Designing a minibinder against a Clostridium DUF4362 protein

A phenylalanine on a largely hydrophobic strand is the landmark of this binding site on a DUF4362 domain-containing protein from Clostridium. A 92-residue minibinder was modelled against it, and a script introduced mutations, each time into the best design so far, called the parent. Every structure and outcome here was computed, not measured, so even the most plausible effects on binding remain predictions.

Target sequence: MPESSFKYSISSLIDSVGFIDYEEPVSIFFNNIMLGKPDSINVLVFTIEGEPLIKMITYDGKNIKYVLDASKTSIENIITYIGNRFTKERNESRIEYNLYQDNRFLTTMLSYKNKKE

Starting binder: SKTEKKLEALLSKAIDDIVDAVGKNRPDKSPKQLDNLRSSMRSVFFKNPDLQKALAYAAIAKGKNDTGLTEEDLKNYFGPEPPSTWPLLFVN

Backbone model:
């Protein structure tokens, strides 16, 4: 593909490993899920071409609702997933938050580079 | 107003700093790609008072504030409610 011409699909945005500037609110939100505390977080995401999209994640005490709002991008789409648990996976390069319904994997909600200490 | 001019300067500097950090994390990005990101961030943040508020408070907290704005100035401008937090994620 030509490097000067980028095209996005919603699945490539979902699978991309990103760079996060301020991780603490993410950690607090997912810890609140572990504590059974209702909470929500919005993550403003900028694509490689600079298009804004929003990941909205809400925990109501039982279910996790994840909305990927790409309506302001060339994709013009909004995707909603509803699950009841998450996993946090960390390796040398990245941190991932994955959404499940029981044992069924639904999607990766957030994936970003593991900051070096 | 003087507060609005200072706020615009504070937000513009904060956005420039974030774009610079993205460029350092992604050295494969061209200057054109970084300029597009900068323009998009400005459009998003300046159209949304909640995002302006969150970024302004974050900028003051990080100590990258040469405008003289204080938290009291922000409370007077945005109201007494604390800012929402909005992490930023940039696709690599």
């Amino acid at each position: 593909m030509p490097e000067s011409s980028f095209k996005y699909s919603i699945s490539s945005l979902i699978d991309s490993v990103g760079f996060i500037d301020y991780e603490e609110p993410v950690s607090i939100f997912f810890n609140n899920i572990m504590l059974g505390k209702p909470d929500s977080i919005n993550v403003l995401v900028f694509t490689i071409e600079g298009e804004p999209l929003i990941k909205m994640i809400t925990y109501d005490g039982k279910n996790i609702k994840y909305v990927l709002d790409a309506s302001k991008t060339s994709i013009e789409n909004i995707i909603t997933y509803i699950g009841n648990r998450f996993t946090k996976e960390r390796n040398e390069s990245r941190i991932e938050y994955n959404l499940y319904q029981d044992n069924r994997f639904l999607t990766t909600m957030l994936s970003y580079k593991n900051k070096k200490e | 107003s003087k507060t609005e001019k200072k706020l615009e300067a504070l937000l513009s500097k904060a956005i420039d700093d974030i774009v610079d950090a993205v460029g350092k994390n992604r050295p494969d990005k061209s200057p054109k790609q970084l300029d597009n990101l900068r323009s998009s961030m400005r459009s998003v943040f300046f159209k949304n008072p909640d995002l302006q508020k969150a970024l302004a408070y974050a900028a003051i907290a990080k100590g990258k504030n040469d405008t003289g704005l204080t938290e009291e100035d922000l409370k007077n401008y945005f109201g007494p409610e604390p800012p929402s937090t909005w992490p930023l994620l940039f696709v690599n």

That phenylalanine is target F46. In the starting model, a binder strand running from W86 to V91 paired with the target through backbone hydrogen bonds to L44 and F46. The binder's second helix covered the same two residues, placing L37, M41 and V44 against F46, and F45 against L44. All mutations below are in the binder.

Candidate 1. K29→M ranked higher than the starting design and became the parent. The lysine, in a binder loop, had only grazed target I48, whereas methionine packed against it. Binder Q33 also gained contact with I48, and binder S40 settled against target G50. An uncharged, flexible side chain is plausibly a better neighbour for isoleucine.

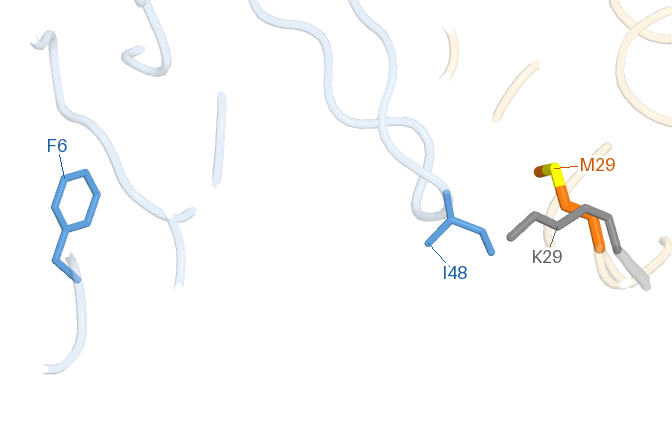
K29→M near target F6 and I48, with the old side chain in gray, the new one in orange and target residues in blue. In every panel, a dashed line is a polar contact in that particular model; the text goes by what most predictions agree on, which may be fewer bonds.

Candidate 2. N25→L + S40→D + W86→E ranked far lower than the parent, and no reliable binding pose emerged. In the parent, N25 on the first helix touched target F19, S40 hydrogen-bonded to the backbone of target G50, and W86 lay across target N42, L44 and I54. Putting acids beside mostly nonpolar surfaces may have been costly, but the three effects could not be separated.

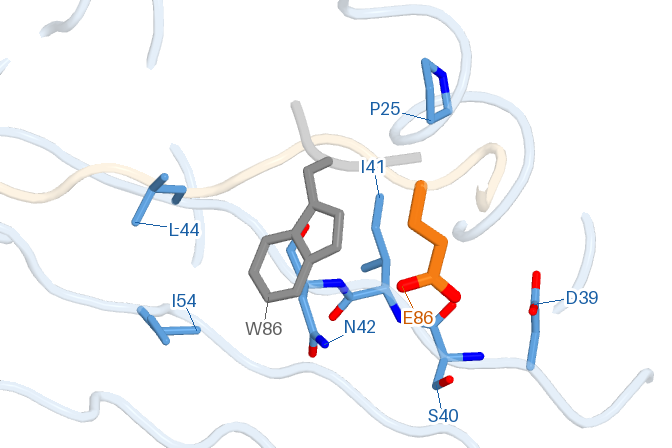
W86→E, with the variant laid onto the parent's pose, near target N42, L44 and I54.

Candidate 3. With L37→Y + F45→W + L88→Y, predicted affinity was far lower. The parent's L37 rested on target F46, while its F45 and L88 both met target L44. Each replacement was a larger aromatic, so crowding where helix and strand converge is a reasonable guess, though the new complex was too uncertain to confirm it.

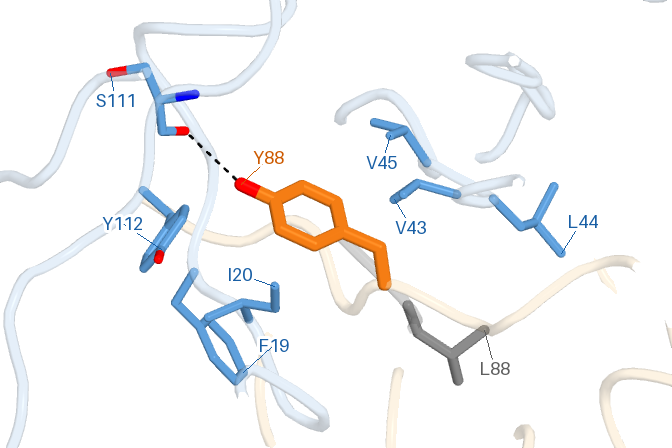
L88→Y with target F19, I20, V43, L44 and V45.

Candidate 4. S40→M ranked lower. Serine, on the second helix, had touched target F46 and hydrogen-bonded to the backbone of G50. Methionine stayed against G50 and reached target P52, but gave up both the bond and the F46 contact, and binder Q33 lost hold of target I48. In this parent, the new packing apparently did not cover those losses.

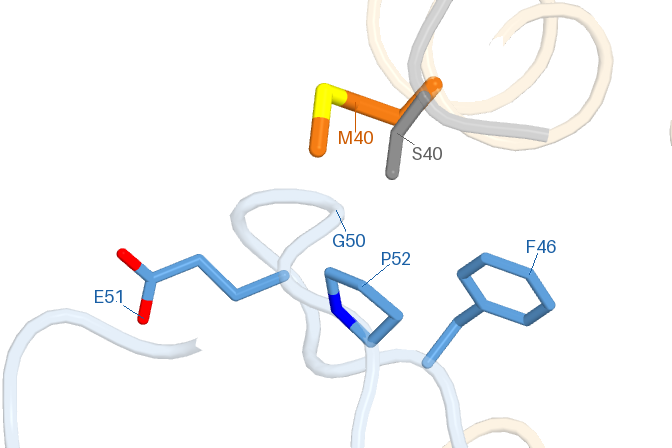
S40→M beside target F46, G50, E51 and P52.

Candidate 5. Predicted affinity was lower for N36→H. Asparagine on the second helix had hardly reached target E49, and histidine formed a hydrogen bond to its backbone. Binder L55 also met target I10, but the packing of binder Q33 on target I48 and of binder S40 on target G50 disappeared. A new hydrogen bond may have come at the expense of its neighbours' fit.

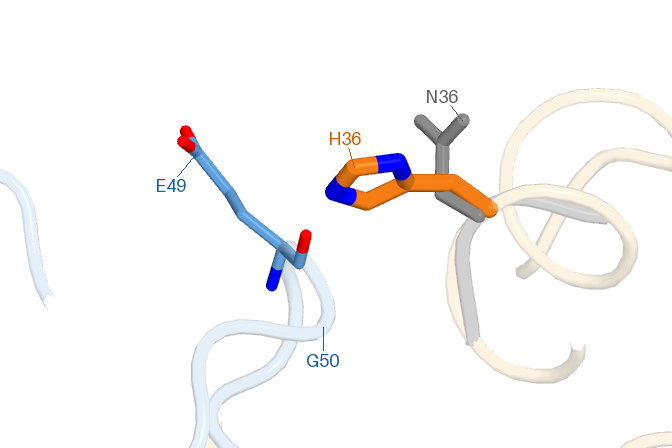
N36→H near target E49 and G50, with the parent laid onto the new pose.

Candidate 6. L51→Y + L88→I + V91→N ranked below the parent. On the third helix, tyrosine lost leucine's contact with target L44 and only brushed I54. Binder I88 kept the old contacts and added target F46. At the strand's end, N91 lost the packing on target V45 and T47 and the backbone bond to I48, while binder W86 also came off target L44. Thinner cover of L44 or shorter strand pairing could each have contributed.

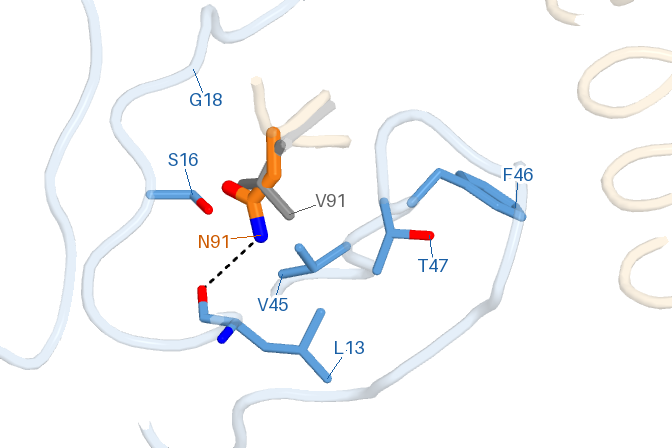
V91→N among target V45, F46 and T47.

Candidate 7. L89→E left predicted affinity about the same, and the parent was retained. Leucine had packed against target G18, F19, I20 and V45. Glutamate kept only V45 of these, but preserved the backbone bonds to target L44 and F46 and formed a salt bridge with target K55. That charge pair may have offset the lost hydrophobic contact.

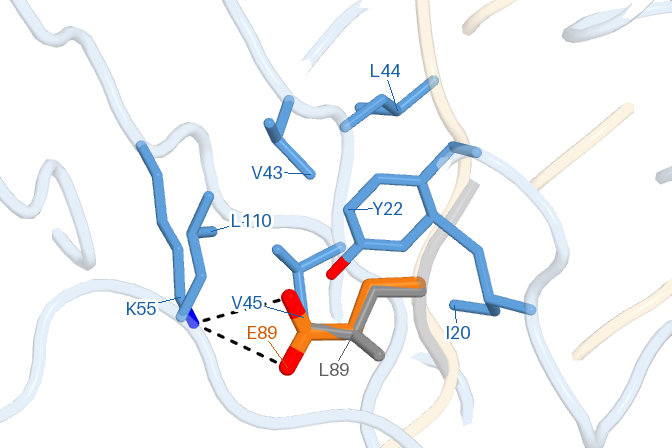
L89→E near target I20, V45 and K55, with the parent laid onto the new pose.

Candidate 8. N25→H ranked far lower. This first-helix position exchanged its contact with target F19 for one with V17. Farther away, binder Q33 left target I48, and binder V91 lost both its packing on T47 and its backbone bond to I48. The bulkier ring seems to have disturbed the fit well beyond its own surroundings.

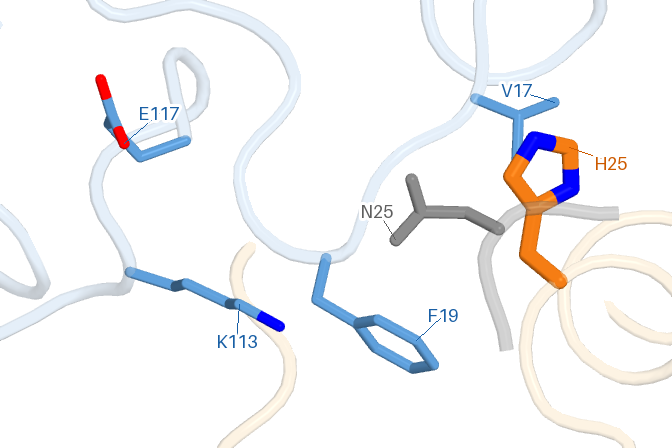
N25→H with target V17, F19, K113 and E117.

Candidate 9. For V91→Y, predicted affinity was lower. Tyrosine kept valine's contacts with target V45 and T47, reached L13 and S16, and hydrogen-bonded to K55. However, the backbone bond to target I48 vanished, as did the packing of binder M29 on that residue. Holding this target loop probably mattered more than the ring's extra reach.

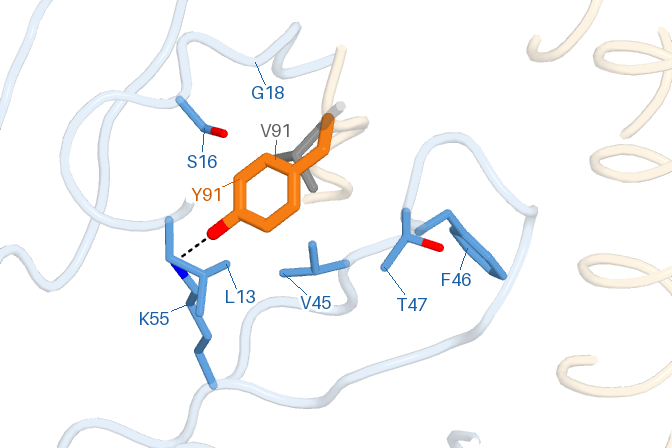
V91→Y among target L13, S16, V45, T47 and K55.

Candidate 10. V44→I ranked lower than the parent. Valine on the second helix had nestled among target L44, F46 and P52, whereas isoleucine touched P52 and I54. New contacts appeared elsewhere with target V17 and S11, but packing was lost at F19, I48 and G50. One extra carbon may have been enough to unseat the helix from L44 and F46.

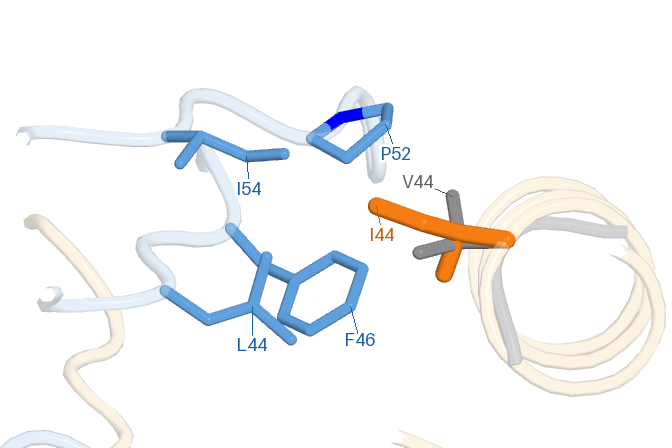
V44→I beside target L44, F46, P52 and I54, with the parent laid onto the new pose.

Candidate 11. K62→Y + L88→N + F90→W gave far lower predicted affinity. The binder shifted, and position 62, previously without a stable partner, met target Y22. Position 88 moved from target D21 and L44 to N42, and position 90 left F46 and F19 for D15, I20 and Y112. Binder P87 also lost its backbone bond to target L44. Disrupted strand pairing is a likely explanation, although no single mutation can be blamed.

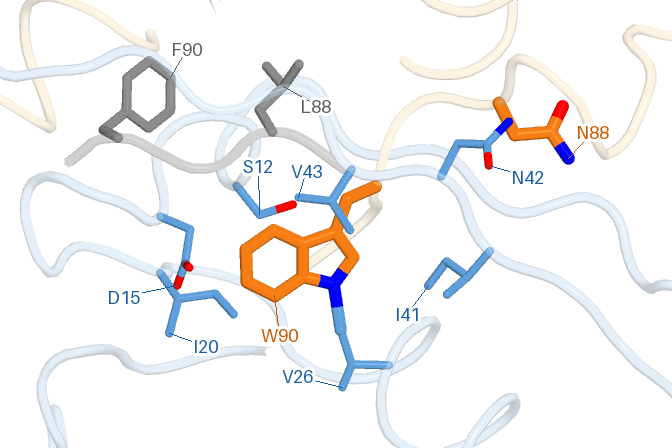
F90→W + L88→N near target D15, I20 and N42, with the parent laid onto the new pose.

Candidate 12. S40→I + F45→M + L89→I ranked far below the parent, and the binder could not be placed with confidence. The mutations removed the hydroxyl that bonded to target G50 and the ring that rested on target L44, and reshaped the side chain beside target V45. All three replacements were hydrophobic, which suggests that greasiness alone was not enough, but there were no dependable new contacts to identify the cause.

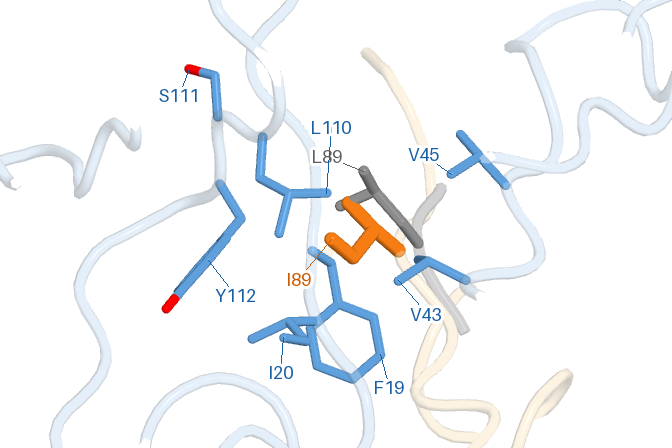
L89→I with target F19, I20, V43, V45 and Y112.

Candidate 13. R26→F + N36→H + P87→V ranked far higher, and all three joined M29 in the new parent. In a shifted pose, V87 kept proline's contacts, added packing on target V26 and V43, and formed a backbone bond with N42. Binder T85 also bonded to N42, and W86 reached target V43. Valine favors strands and has the backbone NH that proline lacks, so longer pairing is an attractive explanation. F26 made no lasting contact where arginine had skimmed target I48, and H36 again bonded to the backbone of target E49. N36→H alone had ranked lower, but neither other mutation was tested singly, so the credit belongs to the combination.

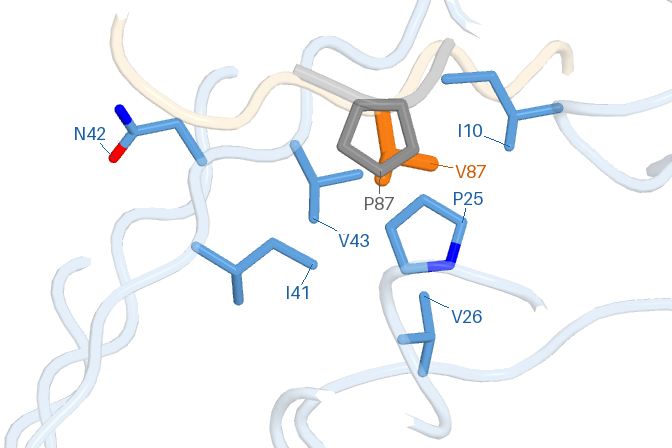
P87→V among target P25, V26, I41, N42 and V43, with the parent laid onto the new pose.

Candidate 14. Against this new parent, L55→E + L89→F + F90→Y ranked lower. F89 kept leucine's contacts and added target Y112, Y90 stayed on target F46, and position 55, previously without a steady partner, just grazed target I10. The pose moved, however, taking binder L51 off target L44 and W86 off target V43. Those losses, or the new charge on the third helix, may have outweighed the gains.

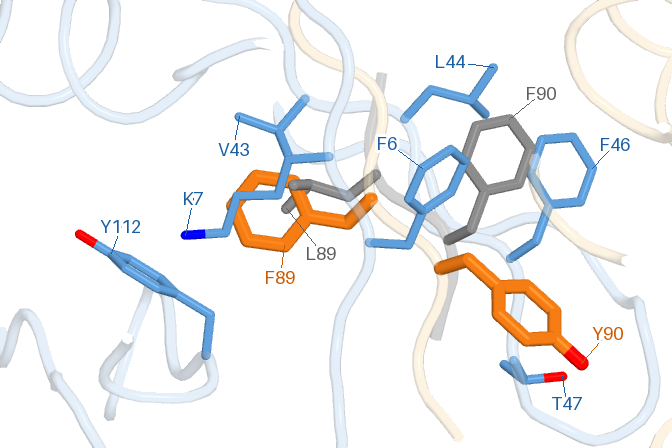
L89→F + F90→Y near target V43, L44, F46 and Y112.

Candidate 15. V91→T ranked about level with the parent and was not carried forward. Threonine lost valine's contact with target V45 but kept T47 and both backbone bonds, to F46 and I48. Asparagine and tyrosine had each lost the I48 bond, so a small, beta-branched shape may matter more here than being strictly nonpolar.

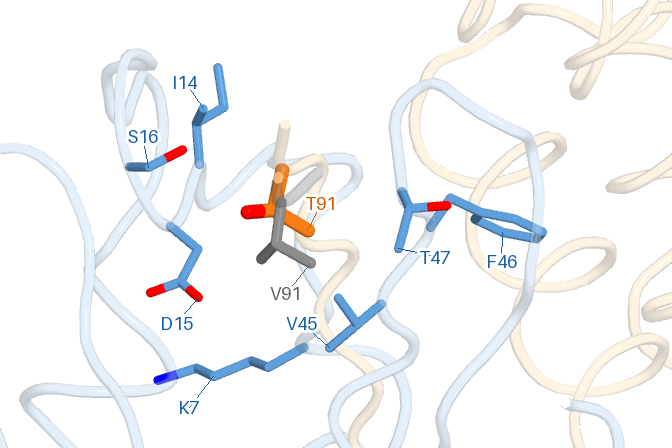
V91→T beside target V45, F46 and T47.

Candidate 16. Predicted affinity was far lower with W86→I. Tryptophan had spanned target N42, V43, L44 and I54, while isoleucine reached only L44. The pose shifted, and binder V44 lost its own contact with target L44. The broad indole ring probably covered a surface that a compact aliphatic side chain could not.

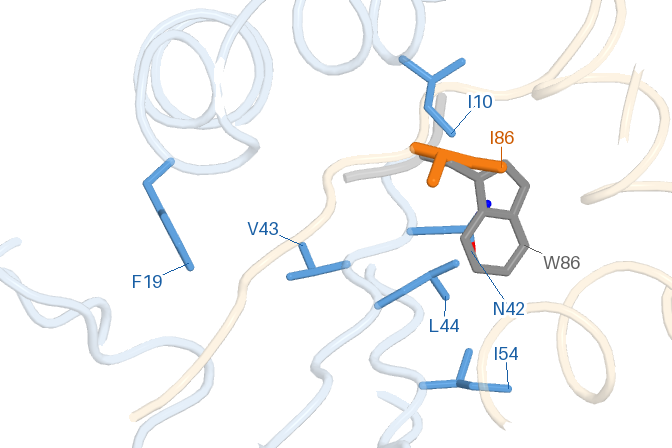
W86→I with target N42, V43, L44 and I54.

Candidate 17. S40→L made little difference to predicted affinity, so the parent stayed. Leucine traded serine's hydrogen bond to target G50 for packing on F46 and P52. As the pose adjusted, binder H36 lost its bond to target E49 and binder V44 left target F46. Packing apparently could substitute for the serine bond here. Methionine, which ranked lower in the earlier parent, had not reached F46.

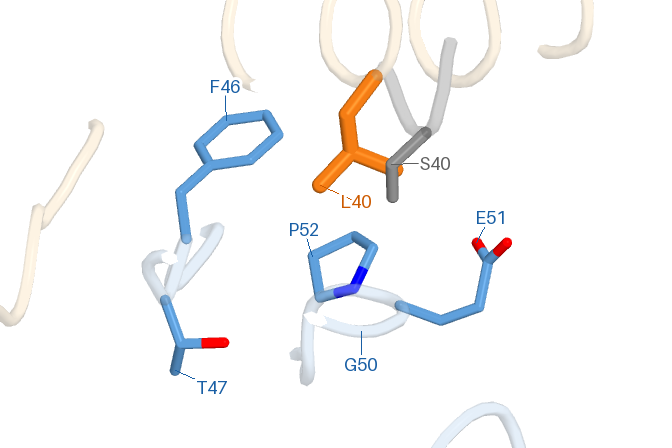
S40→L near target F46, G50 and P52.

The best design overall was candidate 13, which carried R26→F + K29→M + N36→H + P87→V. It ranked far higher than the start and had a confidently predicted interface, although neither F26 nor M29 was among its steady contacts.

Final binder: SKTEKKLEALLSKAIDDIVDAVGKNFPDMSPKQLDHLRSSMRSVFFKNPDLQKALAYAAIAKGKNDTGLTEEDLKNYFGPEPPSTWVLLFVN

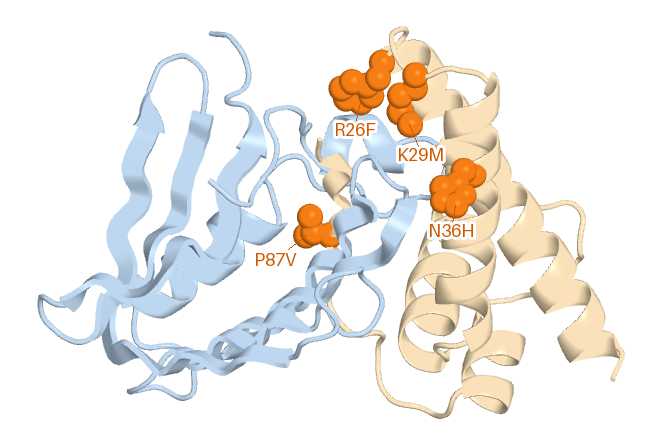
The whole final complex, with the target in pale blue, the binder in pale orange and side chains that differ from the start as orange spheres.

For this target, the predictions favor a binder strand whose backbone pairs with target N42, L44, F46 and I48. Along that strand, they favor a broad aromatic at binder position 86 and a small, beta-branched residue at 91. Valine at 87 appeared to extend the pairing, though it was tested only in combination. L88 and F90 supplied hydrophobic cover for target L44 and F46, while position 89 tolerated a glutamate that could reach target K55.

From the helices, the predictions favor close-fitting nonpolar side chains around target L44 and F46, provided by binder L37, M41, V44, F45 and L51, with valine preferred to isoleucine at 44. Binder position 40 accepted either a hydrogen-bonding serine or a leucine. The changes to avoid are a compact isoleucine in place of W86, histidine at 25 and tyrosine at 91, and, less certainly, several bulky or acidic substitutions at once in the core. Extra contacts at the margins generally did not raise predicted affinity when they cost strand pairing or cover of target L44 and F46.